Tuning a minibinder against the NTF2 domain of G3BP1

The target is the NTF2 domain of human Ras GTPase-activating protein-binding protein 1 (G3BP1), a protein central to stress granule assembly. The site is a largely helical surface, with neighboring loops and strands, that mixes nonpolar, polar and charged side chains.

The target sequence is: VGREFVRQYYTLLNQAPDMLHRFYGKNSSYVHGGLDSNGKPADAVYGQKEIHRKVMSQNFTNCHTKIRHVDAHATLNDGVVVQVMGLLSNNNQALRRFMQTFVLAPEGSVANKFYVHNDIFRY

The starting design, an 83-residue minibinder with two helices, is: SELSPETLEAILDTFFSIMMILLQPLMAVQERIDRLEEETGEDAEESPEGRRLRRRYNRARRIVRRIQKPFSAIYHEAMEQLQ

Predicted structure:
């Protein structure tokens, strides 16, 4: 589940970031490691609509990732915690190290189908 | 015309599912690239095989974009109606 999800996620990010929010649910949280205007870590956004807006605001263009490590562990309520470490280049810029943590939760309507409940991205 | 929010969501889910199918060739090439990097300990771009795989990935990506173009307009219209 976890490693297949990771490949799907970053391939979709490369190909069609305007669909990325469809991985998430209505109560999902998303944090992307920028700073706000006060120099503080940006607050989480919640829900597919706000996640879509946030993803689009980051201007992903030909976003290339190199996945170095993936850890996936079962957790409460049949969830899966997935931690990804790797390198990311957006718009042909230099590769930057990143870490991203996902909590996948069962969708409930289809066996073994998951959605992203929490997402934390940090450079 | 005014489609219900439920119908709009179903349209978006359908296109998302189609996209996930279309990405399968890209994911397969990326897996080969990842294996090469793991085996060599180097970035794929450092070898002729890795550069060839990257070109294959980019060619497949252009094909997927051509295929997805006609439903991209429908997808974006549905997204706008949900806003």
């Amino acid at each position: 589940v976890g490693r297949e999800f990771v490949r799907q996620y970053y391939t979709l990010l490369n190909q069609a970031p305007d669909m990325l929010h469809r991985f998430y649910g209505k109560n999902s949280s998303y944090v992307h490691g920028g700073l706000d205007s006060n120099g503080k870590p940006a607050d989480a956004v919640y829900g597919q609509k706000e996640i879509h807006r946030k993803v689009m605001s980051q201007n992903f263009t030909n976003c290339h990732t190199k996945i170095r490590h993936v850890d996936a562990h079962a957790t409460l309520n049949d969830g899966v915690v997935v931690q990804v470490m790797g390198l990311l280049s957006n718009n042909n810029q230099a590769l930057r190290r990143f870490m991203q943590t996902f909590v996948l939760a069962p969708e409930g309507s289809v066996a073994n189908k998951f959605y992203v409940h929490n997402d934390i991205f940090r450079y | 015309s005014e489609l219900s929010p439920e119908t709009l969501e179903a349209i978006l889910d359908t296109f998302f599912s189609i996209m996930m199918i279309l990405l399968q060739p890209l994911m397969a090439v990326q897996e080969r690239i990842d294996r090469l990097e793991e085996e060599t300990g180097e970035d794929a771009e450092e070898s002729p095989e890795g550069r060839r795989l990257r070109r294959r990935y980019n060619r497949a990506r252009r094909i997927v974009r051509r295929i997805q173009k006609p439903f991209s307009a429908i997808y974006h219209e549905a997204m706008e109606q949900l806003q």

Nothing here is measured by experiment; every structure and binding outcome is a computational prediction. Mutations always refer to the binder. Each variant is made from the best design so far, the parent sequence, and replaces it only if predicted to bind better.

Do E9Q, M20W, R61T and R65T improve recognition of the target? No, predicted recognition is far worse. Gln9 gives up the salt bridge to target Arg22. The short Thr61 still bonds to target Gln15 but not to Asn14 or Asn62, and Thr65 makes no lasting contact. Trp20 keeps methionine's partners, while binder Phe16 loses target Leu12 and Phe23, perhaps crowded by the larger ring. Any of these changes could contribute.

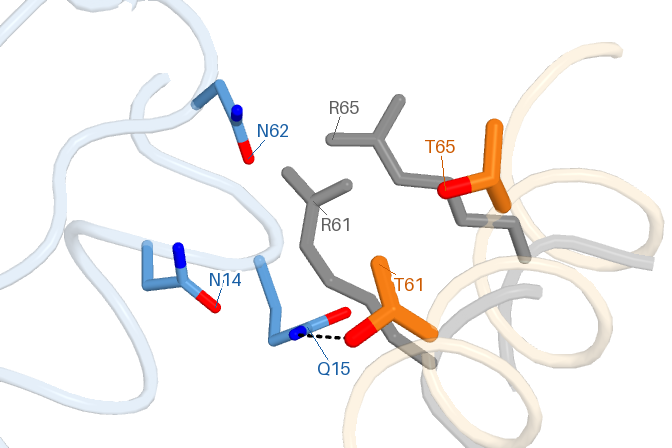
R61T and R65T near target Asn14, Gln15 and Asn62, with old side chains gray, new ones orange and target residues blue. The close-ups each come from a single predicted structure, whose polar contacts are dashed; the discussion ignores those that don't recur across predictions.

Can you tell whether E9Q, L12E, D43Y and M79S give the target a stronger partner? They give a far weaker one, by prediction. In the parent sequence, Glu9 and Leu12 engage target Arg22, Asp43 pairs with target Arg68, and Met79 rests against target His21 and His52. The variant cannot be placed reliably on the target, so its new contacts are unknown.

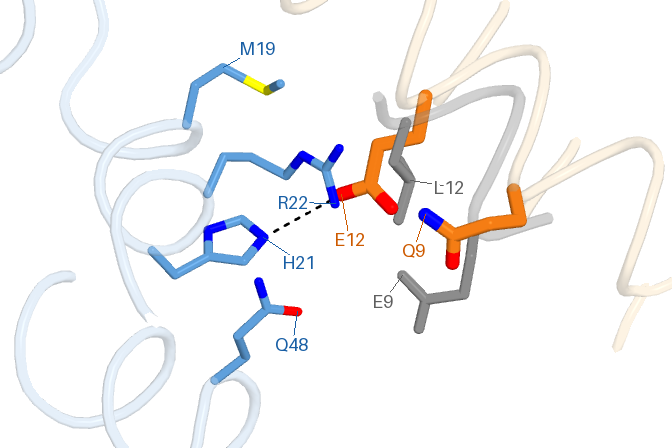
L12E and E9Q, with target Met19, His21, Arg22 and Gln48.

Is it true or false that a variant with F15I, M27P and Y75I binds about as well as the parent sequence? False; it is predicted to bind worse. Ile15 gains contact with target Met19, but Pro27 loses target Gln8, and Ile75 cannot make tyrosine's hydrogen bond to the backbone of target Asp18. Proline may also distort the first helix, where binder Glu37 loses its salt bridges.

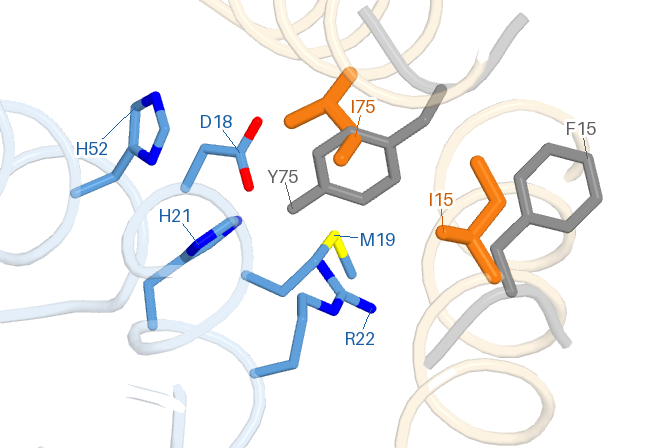
Y75I and F15I, with target Asp18, Met19, His21, Arg22 and His52.

Suppose someone swaps in E45D, R54L and Y75F. Is that an upgrade? No, the prediction is more of a wash. Asp45 loses the salt bridge to target Lys66. Leu54 removes a like charge near that lysine, but also a hydrogen bond to target His64. Phe75 trades target Asp18 for contact with His21 and Arg22. Gains and losses may cancel.

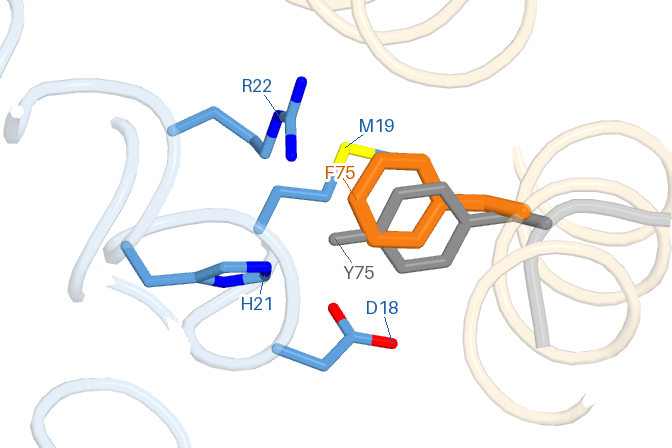
Y75F, with target Asp18, Met19, His21 and Arg22.

If the parent sequence acquires A78T, which way does binding move? Probably nowhere; computed binding stays flat. Neither alanine nor threonine at this second-helix position holds a contact with the target, which likely explains the indifference.

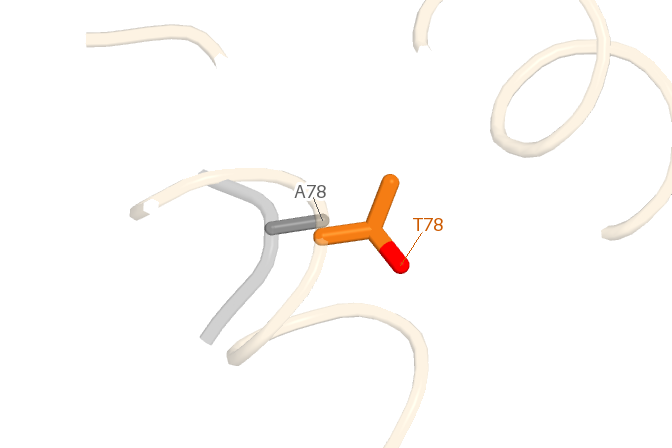
A78T, with no target residue near enough to draw.

Is binding worse or better with F16W, E37Q, D43Y and Q68L? Worse, as modelled. Trp16 keeps phenylalanine's partners and adds target Met19. However, Gln37 and the loop's Tyr43 give up salt bridges at the basic patch of target Lys66 and Arg68, and Leu68 cannot hydrogen-bond to target Gln15. The added packing seems not to repay the polar losses.

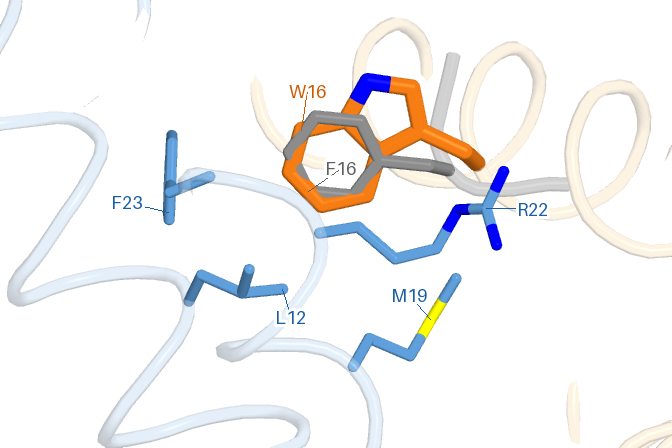
F16W, with target Leu12, Met19, Arg22 and Phe23.

Do R61D, R65K and Q83N confer improved recognition? No, predicted recognition worsens. On the second helix, Arg61 bonds to target Asn14, Gln15 and Asn62, whereas Asp61 keeps only Gln15, and Lys65 merely grazes these residues. Position 83 hardly meets the target either way, so the thinner polar network is a plausible cause.

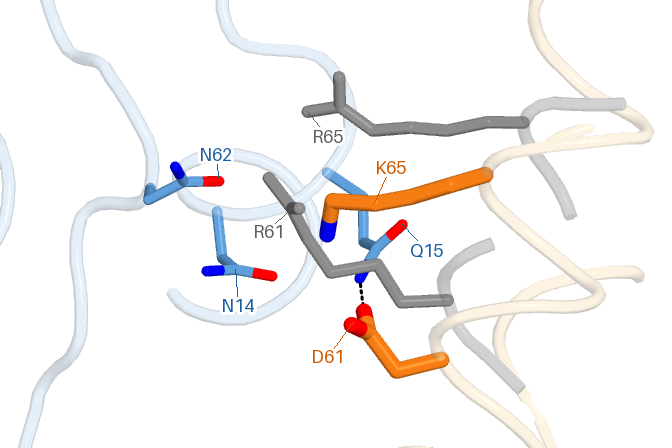
R61D and R65K, with target Asn14, Gln15 and Asn62.

Would you say A44D gives the target a stronger partner than the parent sequence? No, the prediction is a weaker one. The loop's new Asp44 forms a salt bridge with target Lys66, but binder Glu45 loses its own, and binder Asp43 switches from target Arg68 to Lys66. Another acid in this acidic loop may simply compete with its neighbors.

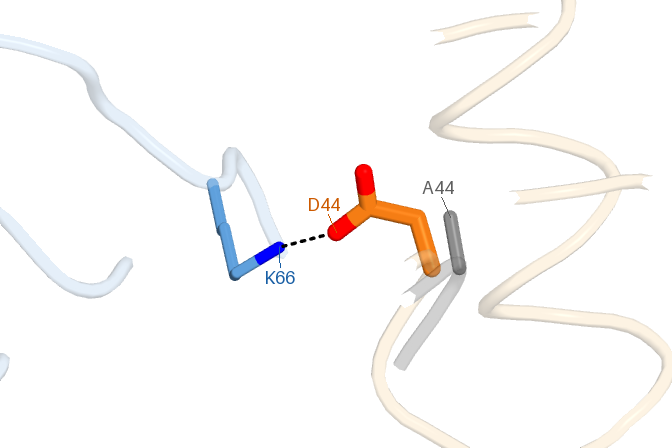
A44D, with target Lys66.

A variant with E9N, F15L, E31A and S72L binds about the same as the parent sequence: true or false? False; it is predicted to bind better, and it becomes the parent sequence. Where Ser72 has no lasting contact, Leu72 reaches from the second helix to target Ala16 and Met19, both nonpolar. Asn9 replaces the salt bridge to target Arg22 with a hydrogen bond, Ala31 still touches target Arg7, and Leu15 stays peripheral. The new hydrophobic contact is an attractive explanation, though it is not tested alone.

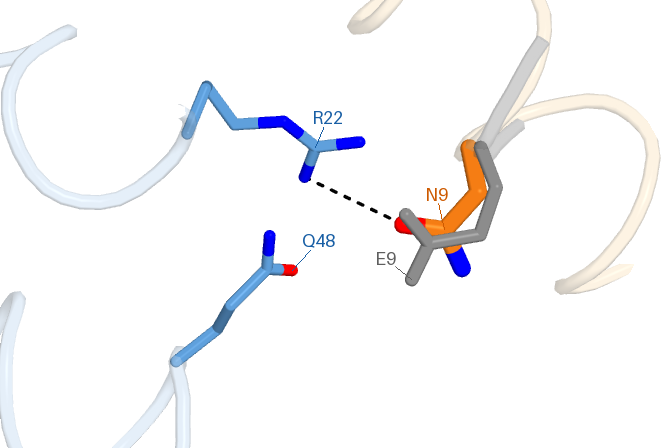
E9N, with target Arg22 and Gln48.

Suppose Y75F now goes in by itself. Is that an upgrade? Yes, a slight predicted upgrade, and it is carried forward. Without the hydroxyl, the ring loses hydrogen bonds to target His21 and the Asp18 backbone, and lies against target Met19, His21 and Arg22. This spot appears to value aromatic packing over those bonds, by a margin that companion mutations could have hidden earlier.

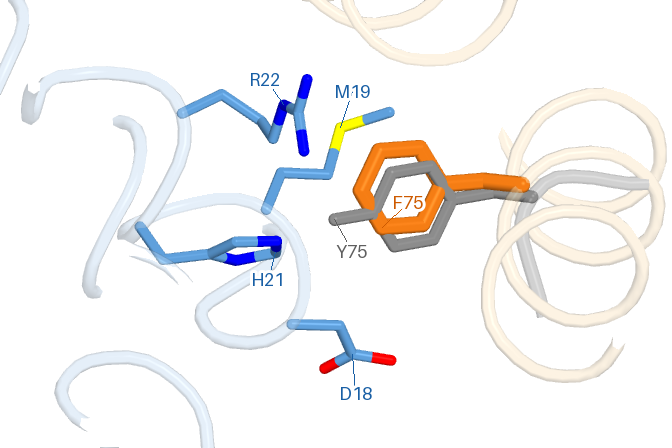
Y75F, with target Asp18, Met19, His21 and Arg22.

If the parent sequence takes on R61D, R62A and Q68R, where does binding go? Upward, by prediction, making this the new parent sequence. Arg68 keeps glutamine's hydrogen bonds to the side chain and backbone of target Gln15 and also packs against it. Asp61 again bonds only to that residue, but binder Arg65 now reaches target Asn14. Position 62 has no stable contact before or after. R61D appears earlier in a losing variant with Lys65, so its effect may depend on nearby arginines covering for it.

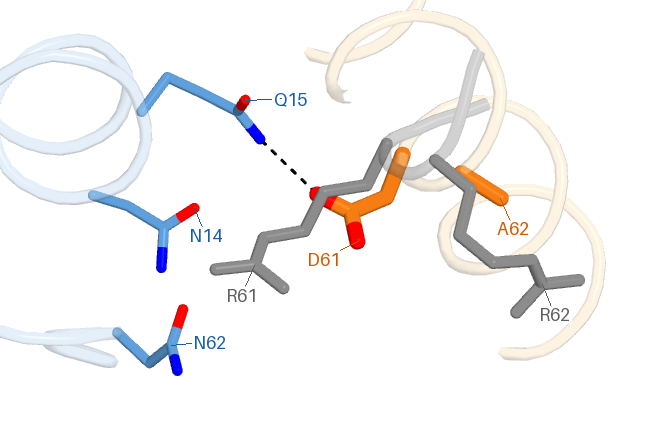
R61D and R62A, with target Asn14, Gln15 and Asn62.

Is binding worse or better with N9T, Q30E and V64Q? Far worse, in the prediction. Thr9 loses asparagine's hydrogen bonds with target Arg22. Glu30 stays against target Arg7 and adds a bond to Thr11, while binder Leu26 and Ala31 lose their contacts nearby. Gln64 gives up only a faint touch on target Gln15. A looser first helix is possible, but the contacts do not fully explain so large a drop.

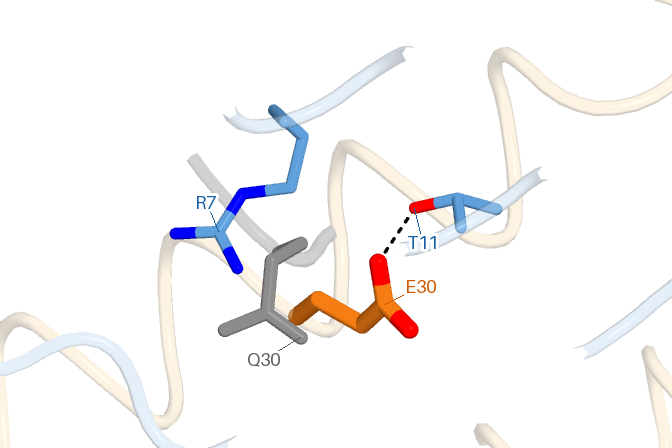
Q30E, with target Arg7 and Thr11.

Do E38N, D61L and L72M improve recognition of the target? No, computed recognition worsens. Met72 fits more closely against target Ala16, Asp18 and Met19. Yet Asn38 exchanges a salt bridge with target Arg3 for bonds to the backbone of target Ile67 and Arg68, and Leu61 cannot bond to target Gln15. The lost polar pairings may outweigh the closer fit.

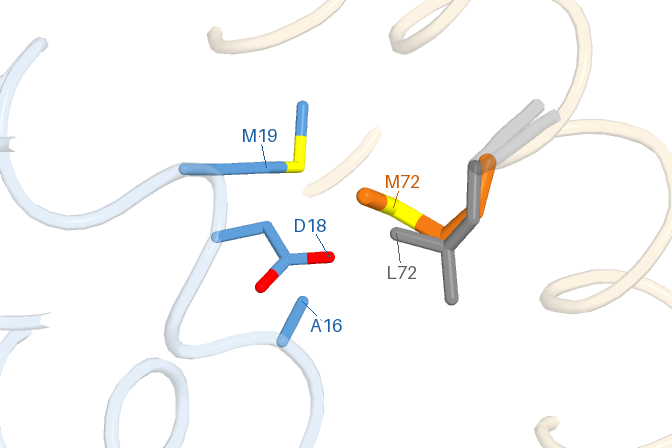
L72M, with target Ala16, Asp18 and Met19.

Can you judge whether N9E, M27I, D43E and M79E make a stronger partner? They make a weaker one, as modelled. Glu9 restores the salt bridge to target Arg22, Ile27 adds target Arg7, and Glu43 keeps aspartate's pairings. Glu79, however, replaces packing against target His21 and His52 with a hydrogen bond to His21. Losing that nonpolar cover is one possible cause.

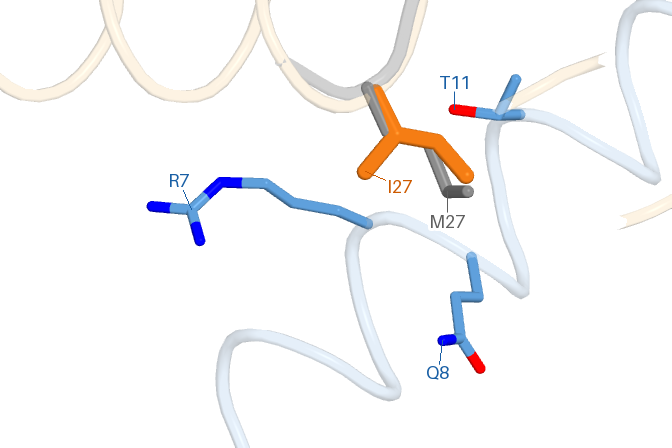
M27I, with target Arg7, Gln8 and Thr11.

Is it true or false that the A31Q variant and the parent sequence bind about equally? True, according to the prediction, so Ala31 stays. Glutamine leans on target Arg7 just as alanine and glutamate do, suggesting that this first-helix position tolerates different sizes.

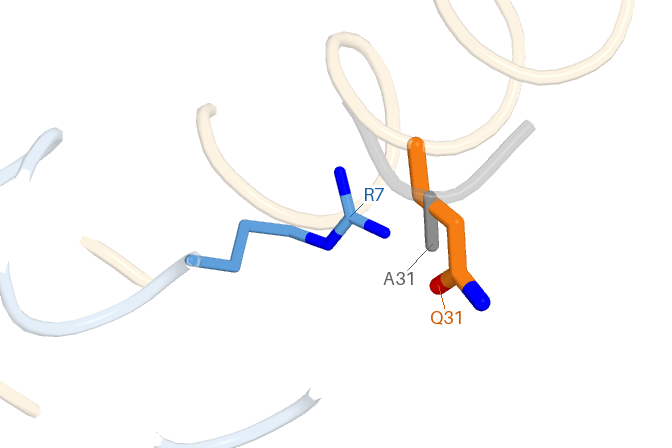
A31Q, with target Arg7.

Suppose someone swaps in N9E, A31E, D61R and R68Q, all starting residues. Is that an upgrade? No, a predicted downgrade. Glu9 regains its salt bridge to target Arg22, Glu31 still touches target Arg7, and Arg61 recovers its bonds to target Asn14 and Asn62. Gln68 holds only the backbone of target Gln15, and binder Met20 and Leu26 lose some packing. A richer network at one position evidently need not help the whole interface.

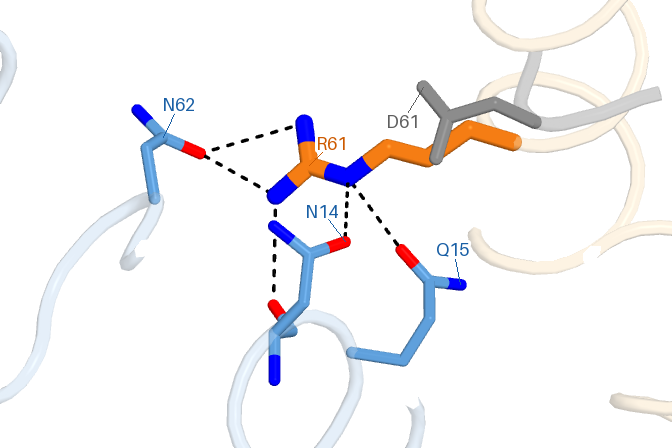
D61R, with target Asn14, Gln15 and Asn62.

The best design therefore carries E9N, F15L, E31A, R61D, R62A, Q68R, S72L and Y75F. It is predicted to bind far better than the start, and its interface is modelled with confidence.

Its sequence is: SELSPETLNAILDTLFSIMMILLQPLMAVQARIDRLEEETGEDAEESPEGRRLRRRYNRADAIVRRIRKPFLAIFHEAMEQLQ

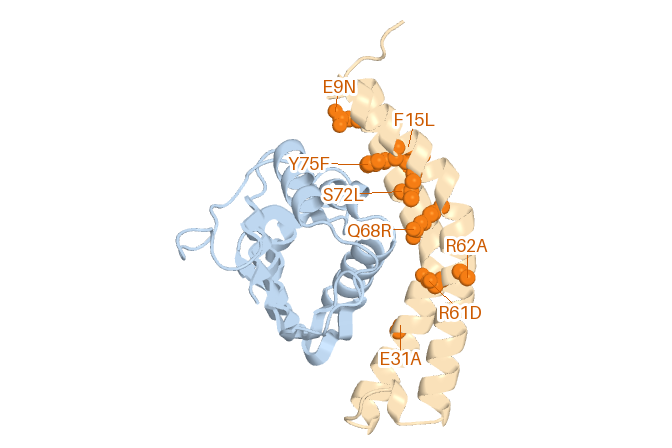
The final complex, with the target pale blue, the binder pale orange and side chains that differ from the start as orange spheres.

What does this target want from a binder? The predictions favor a nonpolar face on the first helix, where Phe16, Met19, Met20, Leu23, Leu26 and Met27 cover the surface around target Thr11, Leu12, Met19 and Phe23. On the second helix, they slightly prefer phenylalanine to tyrosine at 75, and the best design keeps Met79 against target His21 and His52. Leucine at 72 belongs to a favored combination, though its own share is uncertain.

Around that core, the favored design supplies polar partners. Binder Asn9 and Asp13 hold target Arg22. Binder Asp61, Arg65 and Arg68 share the hydrogen bonding to target Asn14, Gln15 and Asn62. Acids at binder positions 34, 38, 43 and 45 meet the positive charges of target Arg3, Arg7, Lys66 and Arg68.

The predictions disfavor an extra acid at binder position 44. Less certainly, because these mutations come in groups, they disfavor proline at 27, tryptophan at 16 or 20, glutamine or threonine at 9, polar residues at 79, leucine at 61 or 68, and replacing Arg65. They tend to reward a new contact only when the surrounding interface holds together.